The site on the putative glutamine amidotransferase Rv2859c posed a problem of mixed chemistry. Built mostly from loops, it set exposed backbone, histidines and charges of both signs beside a few hydrophobic side chains, so a binder had to cover greasy surface without stranding polar groups. All structures and binding outcomes here were computed, and none was measured.

Target sequence: MKPLILLTGGTGAAANGTPTWALNQNYAENIRRAGGIPILAVNNDCAEEYADLADGLLLSGGKDVEPKLYGQEKMFDFVITDPQRDDLEYKIIKAFVDRRKPIWGICRGIQILNVYFGGTLTQDIPTQLGGDHSKGVCHQVTLKKDSILGNLYGGSMEVNSYHHQALDKLGEGLEAIAWGESNGHTFTEAVQHETLPIWSVQWHPERMIGPVTNPKECADSLPMFEYFVKQCAK

Starting minibinder, 83 residues: MIKVIKVNDKVSAFYEDGELYVNIDGKIFYGSSLNDLLDAALEYLIEKNGSDEESVKKSKNDILYIRYSVMYAFEEGFIDVEY

Folding the sequences together gives this model.
């Protein structure tokens, strides 16, 4: 039976102001292509029921995590948060962690998972460290041997970049499995958990399949989606 | 329909008919490249607000608010821009 995979998305509004839940279709389409059944989380009060029903959780990209969640004040007006999403994702993450079920974080997903496990974020790379990671170019990351990504791609891969925040202190139980370098700094670009079936990436693998979603040459991300779906099938 | 990003009383952006615009106190900026558009808007905003260190920092922060809001709107599928 195909694994049921819960996806989180952001909040938005229709043209007439009606509140919406939003998720780019490429997240769901790539889960479907890899053999999973995608479903979208749409409320906060069903986290336990979602974790009972679903075989795995995918945390999609989106807005910034609230700095108070990692013990900081908001440093810049351009840190754009989504408190409703933070609350939803914390409850759902806890429910999946309690059940030791698979979680995969993408972009915002690596950041909220790091914070959930007690880590911190750099709130703005250009202002605090220099360089720019928000322009969509492909760049090389080095992959840890004997990691999820090392086993899929070998020693390195080319990935896109659409973010302005980065991991700082890693959360408890997380180990770095991919690194990028920019402006004299080494950035953690992917992590996996030591004992839980949890891993995450800072780039956007959902945009690394076909020219419509990623016009620049990056690695093929289908192996990552297939790995996650297989992880959820167990 | 128009998607609006309001930074403050004088600085905003809006997306209309497939084009992104930046409004600074009534002056409208647009262009084919997001980076070029925001560079021009920043230059004007610095001229308007002053070139001392603190004023430049504030002007840059206003433009970064637009840049990151556009990035999230692009992620969500509401805006289509060329970088």
């Amino acid at each position: 039976m195909k694994p049921l995979i819960l996806l989180t998305g952001g909040t938005g509004a229709a043209a007439n102001g009606t509140p919406t839940w939003a998720l780019n279709q490429n997240y769901a389409e790539n889960i479907r292509r890899a053999g999973g059944i995608p479903i979208l989380a749409v409320n906060n009060d069903c986290a336990e029921e979602y974790a009972d029903l679903a075989d795995g959780l995918l945390l999609s990209g989106g807005k910034d995590v609230e700095p108070k969640l990692y013990g900081q004040e908001k440093m810049f007006d351009f840190v754009i948060t989504d408190p409703q999403r933070d609350d939803l994702e914390y409850k759902i993450i806890k429910a999946f962690v309690d059940r030791r079920k698979p979680i995969w974080g993408i972009c915002r997903g690596i950041q909220i998972l790091n914070v959930y496990f007690g880590g911190t974020l750099t709130q703005d790379i250009p202002t605090q460290l220099g360089g720019d990671h928000s322009k969509g170019v492909c760049h090389q990351v080095t992959l840890k041997k004997d990691s999820i990504l090392g086993n899929l791609y070998g020693g390195s891969m080319e990935v896109n970049s659409y973010h302005h925040q980065a991991l700082d202190k890693l959360g408890e139980g997380l180990e770095a499995i991919a690194w990028g370098e920019s402006n004299g700094h080494t950035f953690t670009e992917a992590v996996q958990h030591e004992t839980l079936p949890i891993w995450s990436v800072q780039w956007h693998p959902e945009r690394m399949i076909g020219p419509v979603t990623n016009p620049k040459e990056c690695a093929d991300s289908l192996p990552m989606f297939e790995y996650f779906v297989k992880q959820c099938a167990k | 329909m128009i998607k609006v990003i309001k930074v403050n009383d004088k600085v905003s952006a809006f997306y209309e008919d497939g084009e992104l615009y930046v409004n600074i106190d009534g002056k409208i900026f647009y262009g084919s490249s997001l980076n070029d558009l925001l560079d021009a808007a920043l230059e004007y905003l610095i001229e308007k607000n002053g070139s001392d260190e603190e004023s430049v920092k504030k002007s840059k922060n206003d433009i970064l608010y637009i840049r990151y809001s556009v990035m999230y709107a692009f992620e969500e599928g509401f805006i289509d821009v060329e970088y």

The binder's second helix supplied most of the starting interface. Its L64, Y65 and Y68 gathered around target F78, its M71 and Y72 reached target H163 and H164 respectively, and its E75 paired with target R207. Each variant was compared with the parent sequence, the best design up to that point.

## Variant 1: positions 13 and 75

A to L at position 13, with E to D at position 75, left predicted binding about the same, and neither was kept. Position 13 made no steady target contact either way. The shorter aspartate retained the salt bridge to target R207, while trading hydrogen bonds with target N24 and Y27 for one to the G62 backbone.

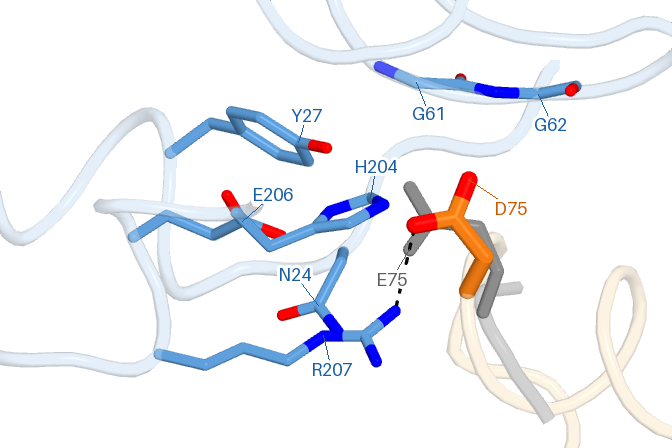
E to D at position 75, with the old side chain gray, the new one orange, and target residues including Y27, G62 and R207 blue. These views use one predicted model apiece and draw its polar contacts as dashes; the text follows the consensus of the predictions, so the two can differ.

## Variant 2: positions 74 and 75

Pairing F to M at position 74 with E to Q at position 75 was expected to make little difference, so the parent stood. Glutamine lost the salt bridge to target R207 but escaped the like charge of E206 and found new hydrogen bonds, perhaps an even trade. Binder M74 made a backbone hydrogen bond to target R207.

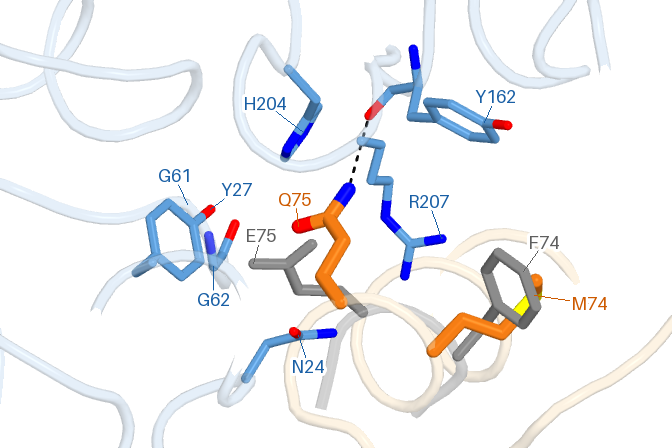
F to M at position 74 and E to Q at position 75, near target Y162, H204 and R207.

## Variant 3: positions 69 and 76

S to G at position 69 and E to R at position 76 were expected to hurt badly, and were dropped. Both original residues only grazed the target, and the variant could not be placed reliably. Glycine may have loosened the helix, or target K63 may have repelled the arginine.

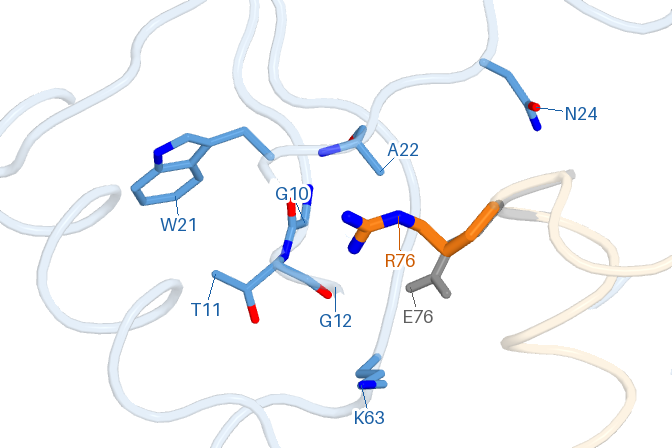
E to R at position 76, overlaid on the parent's pose near target T11, N24 and K63.

## Variant 4: positions 69 and 71

S to F at position 69 plus M to G at position 71 was expected to hurt severely. No dependable pose emerged, and the pair was discarded. Glycine removed the side chain that had lain against target S134, Y162 and H163, though crowding by phenylalanine was also possible.

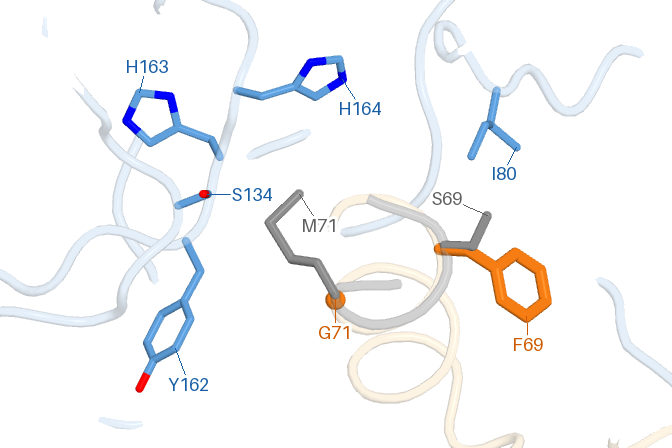
S to F at position 69 and M to G at position 71, overlaid on the parent's pose near target I80, Y162 and H163.

## Variant 5: positions 68 and 83

Together, Y to Q at position 68 and Y to E at position 83 were expected to hurt, leaving the parent in place. Glutamine still touched target F78 and H164 but lacked tyrosine's hydrogen bond to D124. Binder E83 largely let go of target K135, so either loss could have mattered.

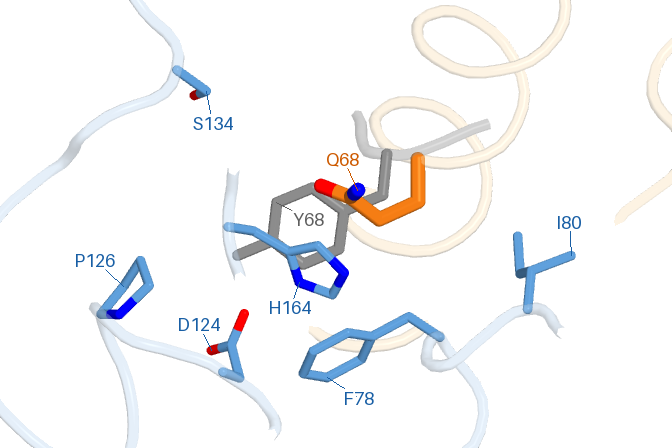
Y to Q at position 68, among target F78, D124 and H164.

## Variant 6: positions 65 and 75

Y to R at position 65, combined with E to D at position 75, was expected to help, and both entered the parent sequence. Arginine stayed against target F78 and added a salt bridge to D77. Aspartate hydrogen-bonded to target Y27 and the G62 backbone, though it lost the bridge to R207, and binder E76 newly paired with target K63. Since aspartate had appeared in the neutral first variant, arginine was a plausible contributor, but it was never tested alone.

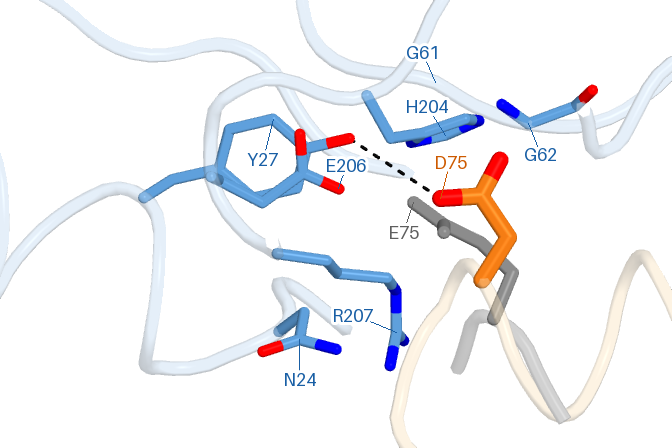
E to D at position 75, beside target Y27, G62 and R207.

## Variant 7: position 72

Y to R at position 72 was expected neither to help nor to hurt, and was not retained. Arginine replaced hydrogen bonds to target D64 and H164 with a salt bridge to D64 and a bond to the F78 backbone. Contact with target I80 survived, and the ring appeared dispensable.

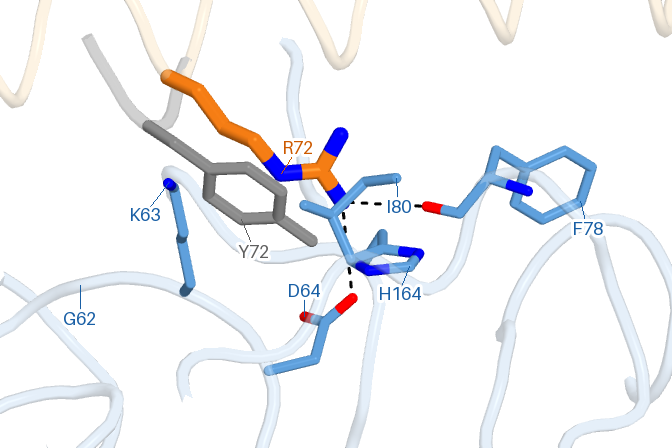
Y to R at position 72, near target D64, F78 and I80.

## Variant 8: positions 67 and 76

R to L at position 67 with E to G at position 76 was expected to hurt greatly, and was rejected. The complex had no trustworthy pose. In the parent, binder R67 had rested against target K135 and binder E76 had bridged to target K63; losing either contact, or weakening the helix, could have been responsible.

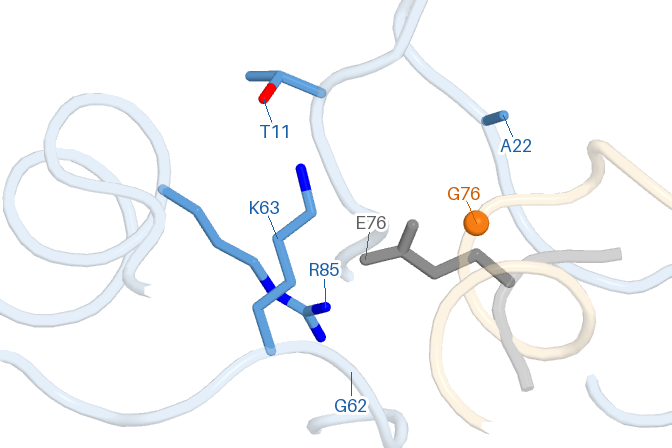
E to G at position 76, near target G62, K63 and R85.

## Variant 9: position 64

On its own, L to R at position 64 was expected to help, and it was carried forward. Both side chains leaned on target F78, so the contacts did not explain the gain. Attraction to nearby acids such as target D124 was one possibility.

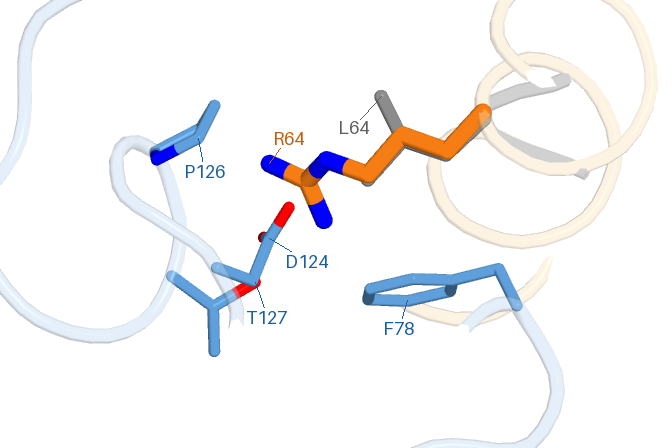
L to R at position 64, with target F78, D124 and T127.

## Variant 10: positions 65 and 68

The substitutions R to K at position 65 and Y to T at position 68 were expected to hurt, and were set aside. Lysine preserved the salt bridge to target D77, whereas threonine fell short of target D124. That suggested tyrosine was the costlier loss, even though binder R64 now reached that acid.

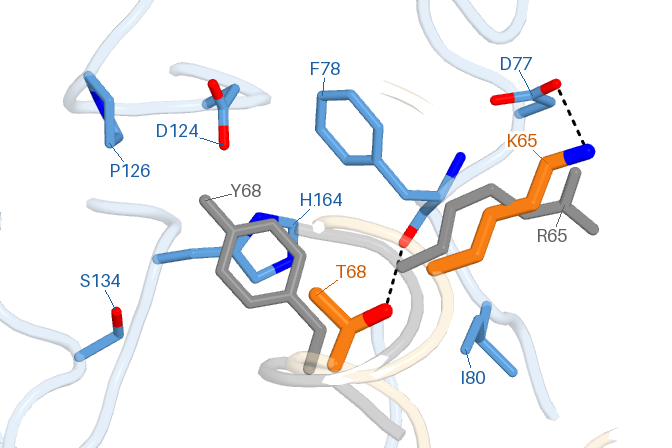
R to K at position 65 and Y to T at position 68, near target D77, F78 and D124.

## Variant 11: position 64

R to Q at position 64 was expected to hurt, so arginine stayed. Glutamine left target F78 and only brushed P126 and D132. It apparently offered neither arginine's charge nor the packing that leucine and arginine shared.

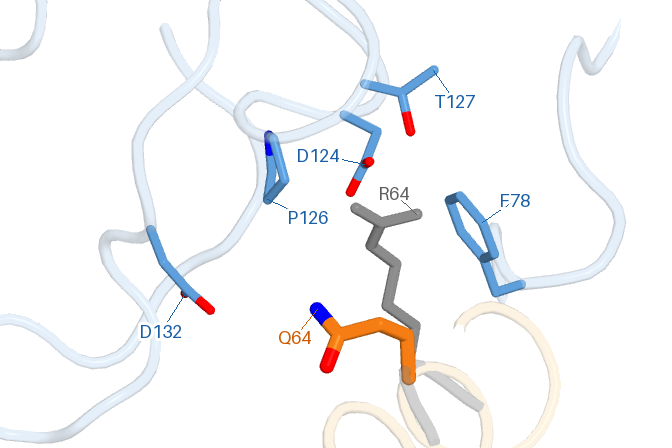
R to Q at position 64, with target F78, P126 and D132.

## Variant 12: positions 65 and 68

Introducing R to F at position 65 and Y to K at position 68 was expected to hurt substantially; neither was adopted. Phenylalanine forfeited the salt bridge to target D77 and scarcely met I80. Lysine, despite its complementary charge, did not take over tyrosine's contact with target D124.

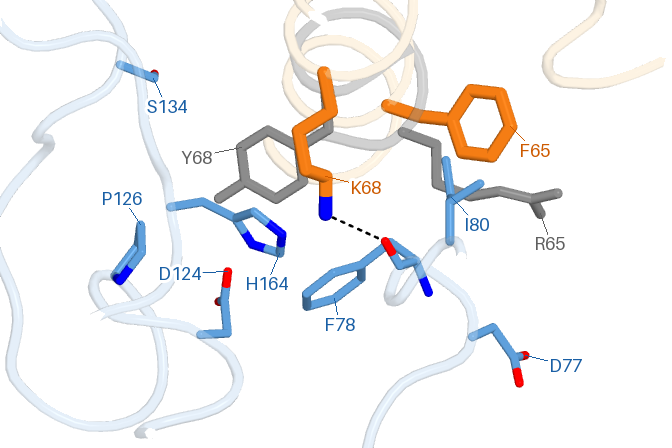
R to F at position 65 and Y to K at position 68, near target D77, I80 and D124.

## Variant 13: positions 64 and 75

R to D at position 64 alongside D to N at position 75 was expected to hurt, and the parent remained. The new aspartate hardly reached target F78. Asparagine exchanged hydrogen bonds with target N24, Y27 and G62 for ones with Y162 and H204. A similar shift was tolerated in variant 2, which cast more suspicion on position 64.

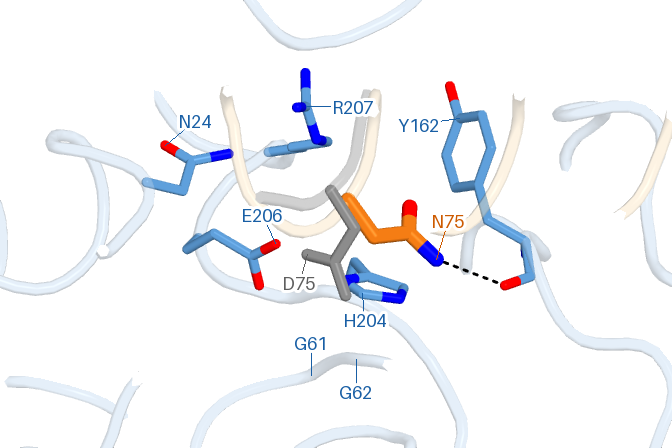
D to N at position 75, among target G62, Y162 and H204.

## Variant 14: positions 68 and 72

Y to G at position 68 and Y to N at position 72 were expected to hurt sharply, and went no further. Without a reliable pose the cause was uncertain, but smaller residues probably left target F78, I80 and H164 poorly covered.

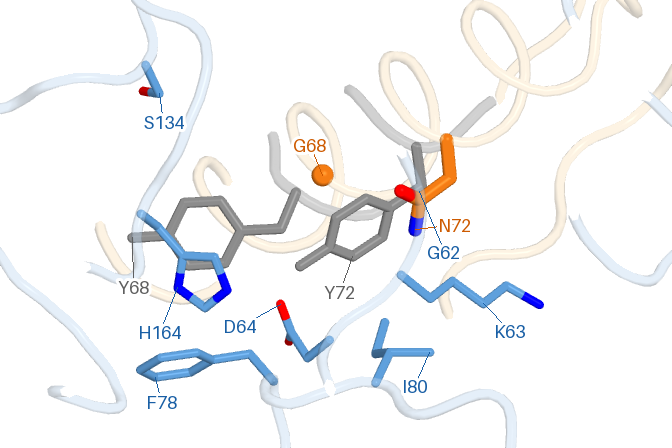
Y to G at position 68 and Y to N at position 72, near target F78, I80 and H164.

## Variant 15: positions 35 and 68

Combining N to Y at position 35 with Y to H at position 68 was expected to hurt a great deal, and both were dropped. On the binder's first helix, Y35 hydrogen-bonded to target S134 instead of the K135 backbone. Histidine kept a ring against target F78 and H164 but missed D124, hinting that aromaticity alone was insufficient.

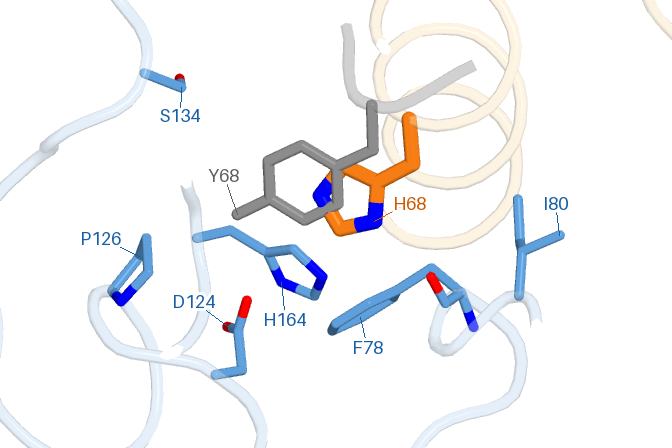
Y to H at position 68, beside target F78, D124 and H164.

## Variant 16: positions 71 and 72

M to V at position 71 with Y to F at position 72 was expected to hurt heavily, so the parent was unchanged. Short, branched valine lost most of methionine's contact with target S134, Y162 and H163. Phenylalanine packed as tyrosine had, without the hydrogen bonds to target D64 and H164. Given the tolerance for arginine at position 72, valine seemed the likelier cause.

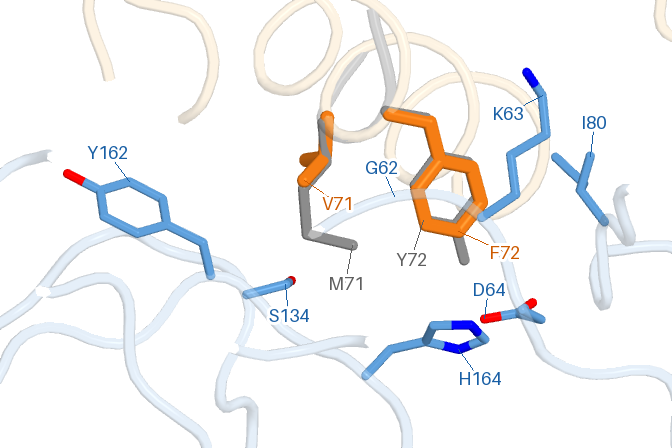
M to V at position 71 and Y to F at position 72, near target D64, S134 and Y162.

## Variant 17: positions 65 and 72

R to S at position 65 and Y to I at position 72 were expected to help, and both were kept. Serine gave up the salt bridge to target D77. Isoleucine stayed against target K63 and I80 without tyrosine's hydrogen bonds, and binder E76 lost its bridge to target K63. These losses did not explain the gain, but suggested that those polar contacts were optional.

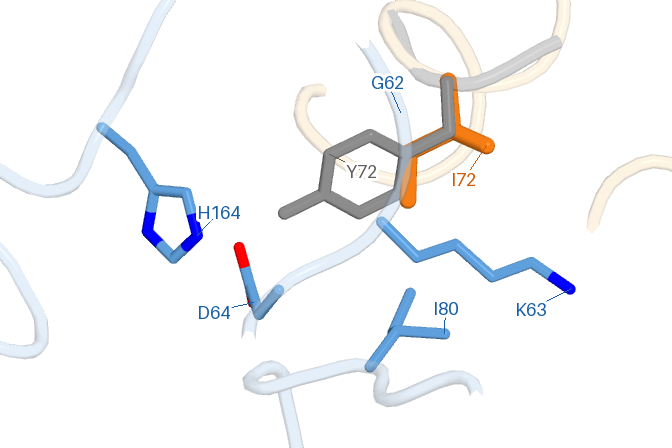
Y to I at position 72, beside target K63, D64 and I80.

## What the predictions favored

Variant 17 was the best design overall, with far better predicted binding than the start. It carried L to R at position 64, Y to S at position 65, Y to I at position 72 and E to D at position 75.

Final sequence: MIKVIKVNDKVSAFYEDGELYVNIDGKIFYGSSLNDLLDAALEYLIEKNGSDEESVKKSKNDIRSIRYSVMIAFDEGFIDVEY

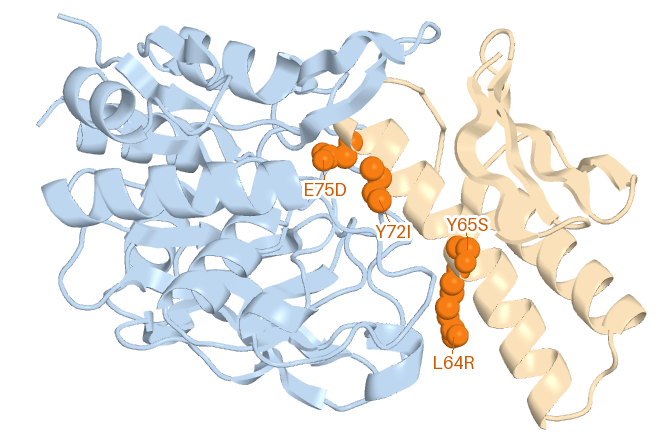
The final complex, with the target pale blue, the binder pale orange, and side chains that differ from the start as orange spheres.

The predictions favored a helix presenting tyrosine at position 68, to pack against target F78 and H164 while hydrogen-bonding to D124, and a long, flexible methionine at 71, against target S134, Y162 and H163. Every variant replacing either fared worse, although each carried a second substitution. Single substitutions showed that arginine at binder position 64, beside target F78, was preferred to leucine or glutamine.

Binder position 75 suited a polar side chain, with aspartate bonding to target Y27 and the G62 backbone. Positions 65 and 72 were more permissive: serine and isoleucine served together, and every tolerated residue at 72 touched target I80. The models argued against shrinking binder positions 68 and 71 and, less conclusively, against replacing binder E76 or putting glycine into the interface helix, since every such variant lacked a reliable pose.